# Nanobody substitutions at the interface with PTS fructose transporter subunit IIA

The nanobody covers a surface of the bacterial PTS fructose transporter subunit IIA where helices, strands and loops meet. Hydrophobic side chains lie among charged and polar ones there, and all three of the binder's complementarity-determining regions (CDRs) make contact.

Target sequence: MKIVDLLSPAAIVPNLQATNKKAALEELADAIVGVEKDLDRQEVIGVLQERERLGSTGIGEGVAIPHGKLKDIDKLLISFGRSDSGVEFDSMDGKPARLFFLLLAPEESVGVHLKTLARISKLLKNSAVRRRLLDAPNGEEIYRVIGEEEEKL

Starting nanobody sequence: QVQLVESGGGLVQPGGSLRLSCAASGFLFIIAAMSWVRQAPGEGFEWVSSITGFGSTFDGDSAKGRFTTSRDDAKNTLYLQMSNLQPEDTGVYYCATRYISFDDEKLYSWGQGTQVTVSS

All structures and outcomes described here are computed predictions, and none has been checked by experiment. Residues are numbered sequentially along each chain, not by an antibody scheme. Every substitution is in the binder, and each round starts from the best design so far, called the reference.

## Round 1. Ser50→Ile and Tyr99→Gln

Benchmarked against the reference, the variant with Ser50→Ile and Tyr99→Gln ranks about equally for predicted binding. Position 50 in CDR2 makes no consistent target contact with either side chain, and position 99 in CDR3 only grazes target Arg51 before and after. Contacts shift elsewhere without net benefit, and the starting design remains the reference.

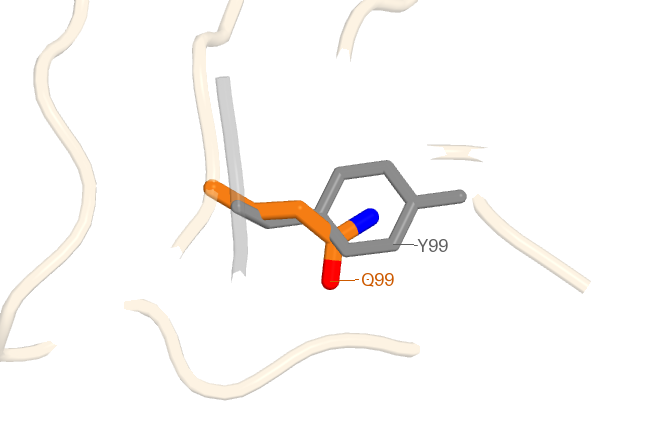
Tyr99→Gln, with the old side chain in gray and the new one in orange; target residues, blue in close-ups, are too distant to be drawn here. Each close-up shows one of several predicted models, with close polar atoms joined by dashes; only those that persist from model to model count as bonds in the text.

## Round 2. Ser56→Thr and Ile100→Leu

Predicted affinity for the variant with Ser56→Thr and Ile100→Leu goes up. In CDR2, Thr56 loses the hydrogen bond that serine makes to target Glu61. In CDR3, Leu100 keeps the contact with target His67 and adds Thr57 and Ile59. Leucine branches farther from the backbone than isoleucine and may fit this patch better, although neither substitution is tested alone. Both are carried forward.

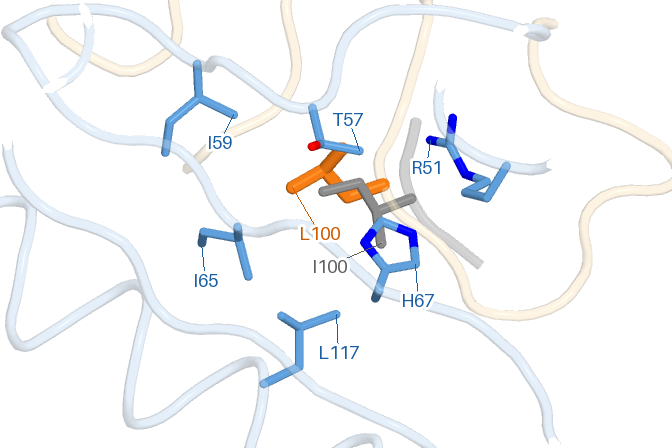
Ile100→Leu among target Arg51, Thr57, Ile59, Ile65, His67 and Leu117.

## Round 3. Phe54→Tyr and Leu100→Phe

If Phe54→Tyr and Leu100→Phe are introduced, the prediction is a large impairment of binding. Tyr54 in CDR2 keeps the phenylalanine's contacts and adds target Leu124, including a hydrogen bond to its backbone. Phe100 likewise keeps its neighbors and adds target Met92. The extra contacts do not explain the loss; crowding or the cost of burying a hydroxyl might. Neither substitution is kept.

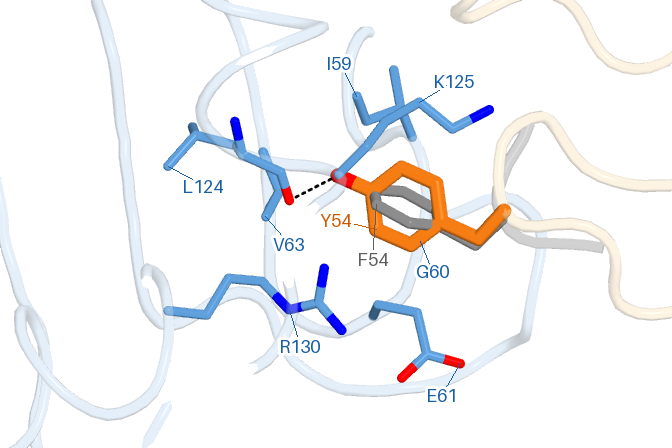
Phe54→Tyr beside target Ile59, Glu61, Val63, Leu124, Lys125 and Arg130.

## Round 4. Leu100→Trp

The Leu100→Trp substitution seems to hurt modelled binding. The indole retains target Ile59 and His67 and reaches Ile65, but loses Thr57. This suggests that the site suits a compact aliphatic side chain better than a bulky ring. Leu100 stays.

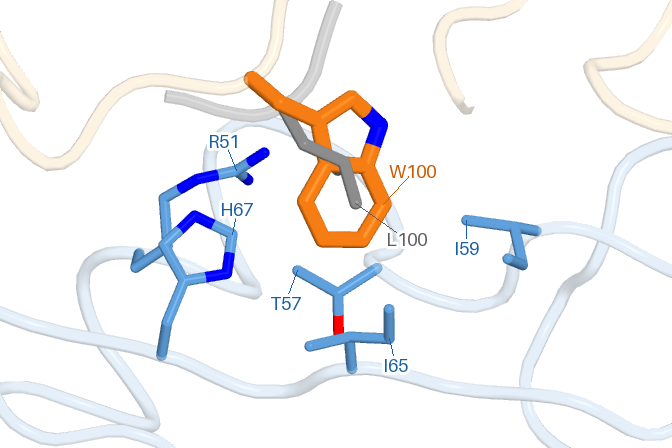
Leu100→Trp with target Arg51, Thr57, Ile59, Ile65 and His67.

## Round 5. Ser101→Lys

Compared with the reference, the Ser101→Lys variant ranks far lower for predicted binding. The backbone of Ser101 in CDR3 forms a hydrogen bond to target His67, whereas lysine only brushes His67 and Arg51. A long, positive side chain near the target's arginine may displace the loop and break that bond. Serine is retained.

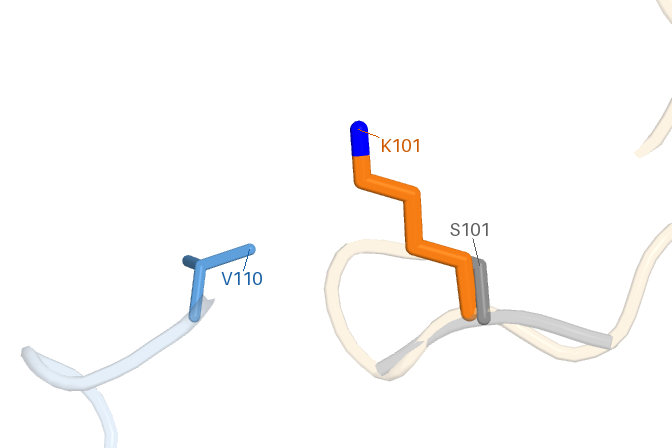
Ser101→Lys near target Val110.

## Round 6. Phe102→Asn

Predicted affinity for the Phe102→Asn variant falls sharply. In the reference, this CDR3 ring rests against target His67, Lys69, Leu103, Ala105, His113 and Leu117. The variant cannot be placed reliably on the target, so its contacts are unknown. A small polar amide probably cannot replace such broad packing, and Phe102 stays.

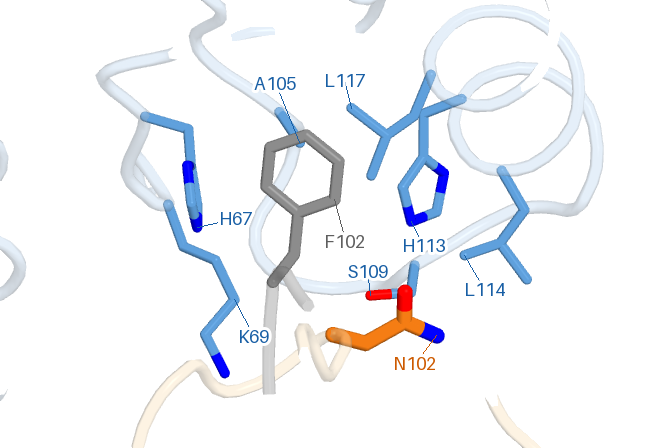
Phe102→Asn, laid onto the earlier design's pose, with target His67, Lys69, Ala105, His113 and Leu117.

## Round 7. Tyr99→Glu

If Tyr99→Glu is introduced, binding is expected to be severely impaired. Both side chains make only marginal contact with target Arg51, so the contacts offer no explanation. Because glutamine is tolerated here alongside Ser50→Ile, the negative charge may matter more than the missing ring. The reference is unchanged.

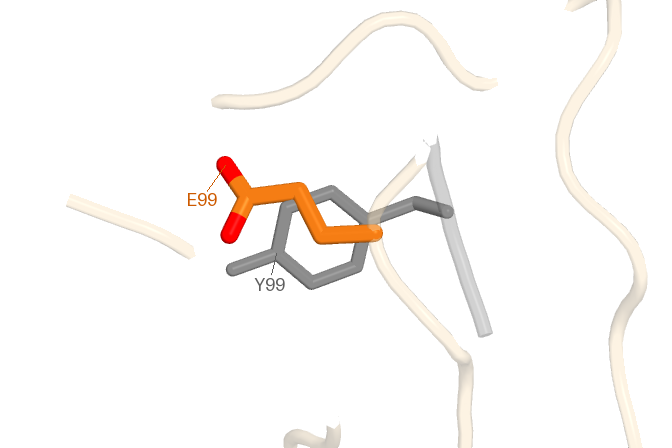
Tyr99→Glu, with no target residue near enough to be drawn.

## Round 8. Gly53→Lys

The Gly53→Lys substitution appears to do great harm to predicted binding. The backbone of Gly53 in CDR2 hydrogen-bonds to target Lys125, while the variant yields no dependable binding geometry. Lysine may crowd the turn, restrict its shape or repel the target's lysine. Glycine is kept.

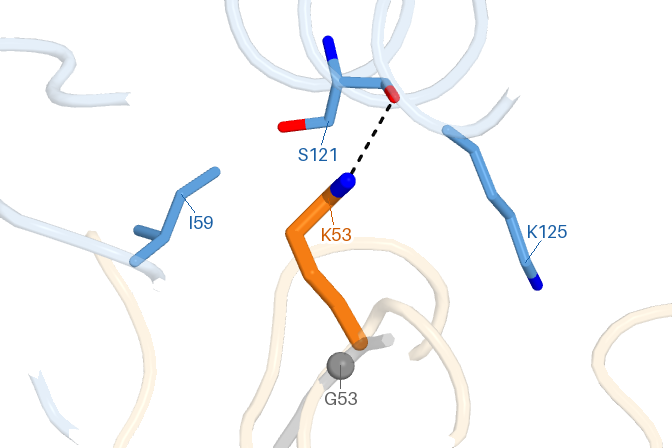
Gly53→Lys with target Ile59, Ser121 and Lys125.

## Round 9. Phe54→Gly

Set against the reference, the Phe54→Gly variant ranks much lower for computed binding. Phe54 lies against target Ile59, Gly60, Glu61, Val63, Lys125 and Arg130, and without it the modelled complex is uncertain. The ring probably covers both the aliphatic residues and the nonpolar stems of the charged ones, which glycine cannot do. Phe54 remains.

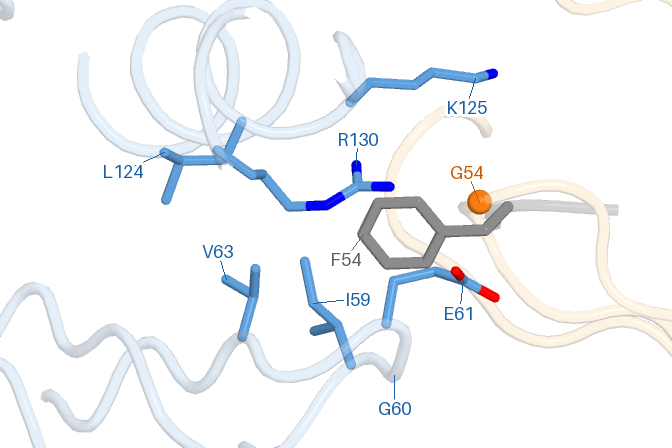
Phe54→Gly amid target Ile59, Gly60, Glu61, Val63, Lys125 and Arg130.

## Round 10. Ala33→Lys

Predicted affinity for the Ala33→Lys variant rises. Alanine at this CDR1 position already touches target Met92, and lysine preserves that contact while adding a hydrogen bond to the Met92 backbone. Binder Arg98 also comes to rest against Met92. The gain plausibly comes from a side chain long enough to lie along the methionine and offer its amine to a backbone carbonyl. This variant becomes the reference.

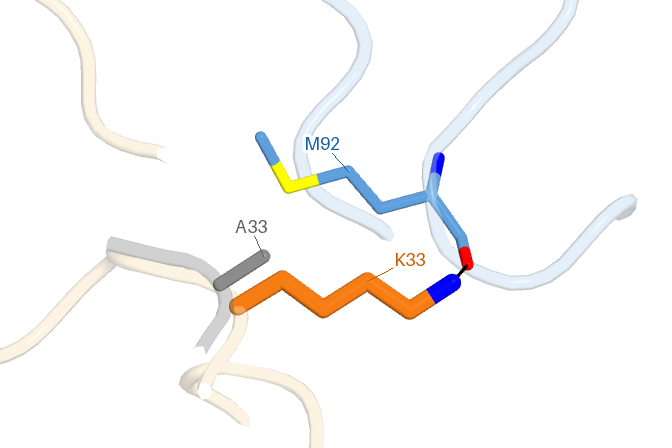
Ala33→Lys next to target Met92.

## Round 11. Leu107→Ser

If Leu107→Ser is introduced, the forecast for binding is essentially no change. This CDR3 position gives up its contact with target Leu54 and only skims Arg51, while the backbone of binder Ser101 gains a hydrogen bond to Arg51. The effects may offset each other, or the leucine contact may contribute little. The reference keeps Leu107.

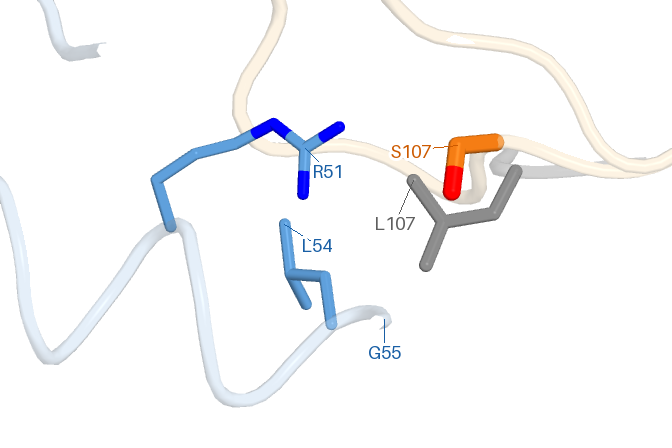
Leu107→Ser with target Arg51, Leu54 and Gly55.

## Round 12. Phe102→Ser and Asp103→Gln

Together, Phe102→Ser and Asp103→Gln seem to hurt predicted binding badly. Ser102 makes a backbone hydrogen bond to target Lys69 but lacks the ring's packing against His67, Lys69, Leu103, Ala105 and His113. Gln103 loses the aspartate's faint contact with target Lys69. Elsewhere, binder Ile30 parts from target Lys122, and binder Arg98 loses its hydrogen bond to the backbone of target Ser56. Loss of the ring would fit round 6, although the two substitutions cannot be separated here. Both are dropped.

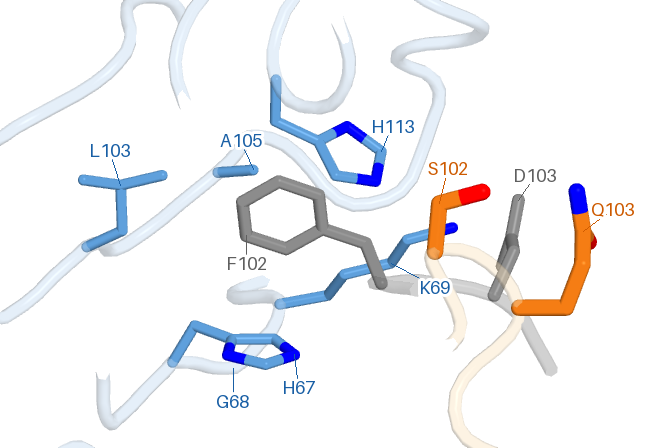
Phe102→Ser and Asp103→Gln with target His67, Gly68, Lys69, Leu103, Ala105 and His113.

## Round 13. Leu28→Gly

Relative to the reference, the Leu28→Gly variant ranks lower for predicted binding. Leu28 in CDR1 sits against Leu117 and Ala118 on a target helix, whereas glycine makes no lasting contact. Loss of this small hydrophobic patch is the likely cause, and leucine is retained.

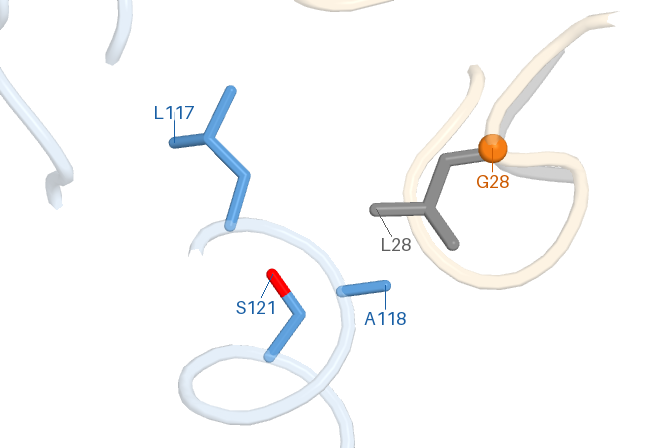
Leu28→Gly opposite target Leu117, Ala118 and Ser121.

## Round 14. Phe54→Lys and Asp104→Trp

Predicted affinity for the variant with Phe54→Lys and Asp104→Trp drops steeply. In the reference, Phe54 occupies the patch around target Ile59 and Val63, while Asp104 in CDR3 only just reaches target Leu54. No trustworthy arrangement emerges for the variant. Replacing the ring with a positive charge near target Lys125 and Arg130 is a plausible cause, but the tryptophan may also contribute. Neither is adopted.

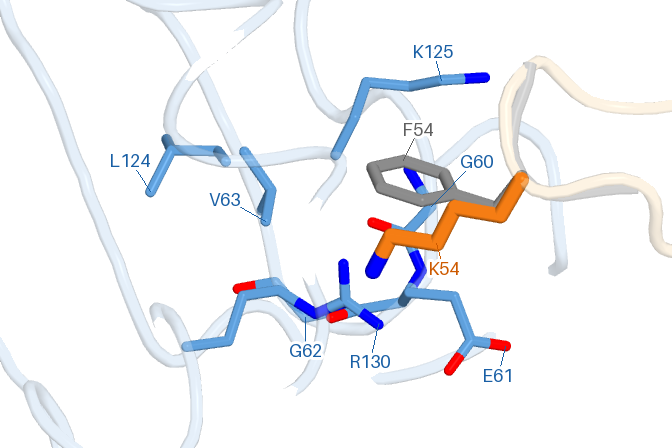
Phe54→Lys, laid onto the earlier design's pose, with target Glu61, Val63, Leu124, Lys125 and Arg130.

## Round 15. Asp104→Glu and Leu107→Met

If Asp104→Glu and Leu107→Met are introduced, binding is predicted to stay about the same. The longer Glu104 makes fuller contact with target Leu54, and Met107 keeps Leu54 while adding target Arg51. As in round 11, altered packing in this area appears to matter little, and the reference stands.

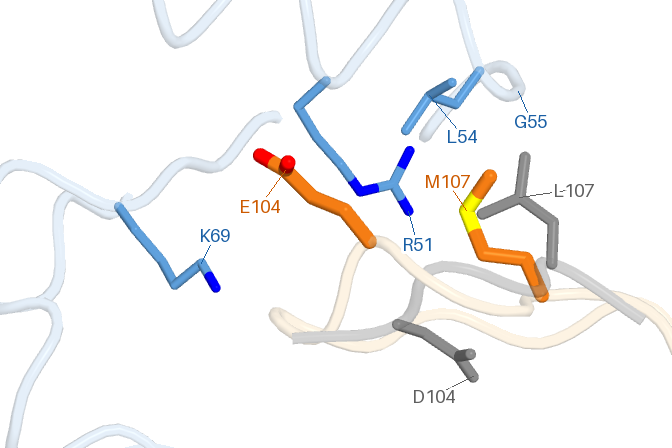
Leu107→Met and Asp104→Glu with target Arg51, Leu54, Gly55 and Lys69.

## The resulting design

The best design is the reference established in round 10, carrying Ala33→Lys, Ser56→Thr and Ile100→Leu. It ranks far above the starting nanobody for predicted binding, and its interface is modelled with confidence.

Final nanobody sequence: QVQLVESGGGLVQPGGSLRLSCAASGFLFIIAKMSWVRQAPGEGFEWVSSITGFGTTFDGDSAKGRFTTSRDDAKNTLYLQMSNLQPEDTGVYYCATRYLSFDDEKLYSWGQGTQVTVSS

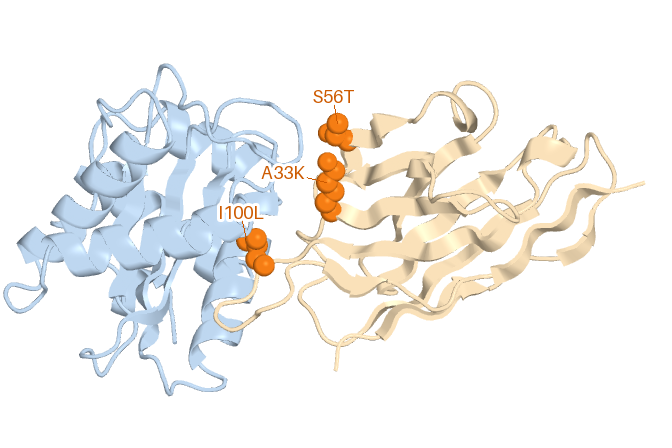
The whole final complex, with the target in pale blue, the binder in pale orange and the side chains that differ from the start as orange spheres.

## What the target asks of a binder

The predictions favor two phenylalanine anchors: binder Phe54 on the patch around target Ile59, Val63 and Lys125, and binder Phe102 among target His67, Leu103, Ala105 and His113. They also favor leucine at binder position 100, against target Thr57, Ile59 and His67, and at position 28, against target Leu117 and Ala118. Small residues are preferred at binder positions 53 and 101, whose backbones hydrogen-bond to target Lys125 and His67, respectively. Position 33 benefits from lysine, a long donor that reaches the backbone of target Met92.

The predictions disfavor replacing either anchor with a small or polar residue, as well as bulky rings at binder position 100, lysine at 53 or 101, glycine at 28 and glutamate at 99. Position 107 tolerates both replacements tried. Additional contacts alone do not ensure better predicted binding, which appears to depend on how well each side chain's size and polarity match its site.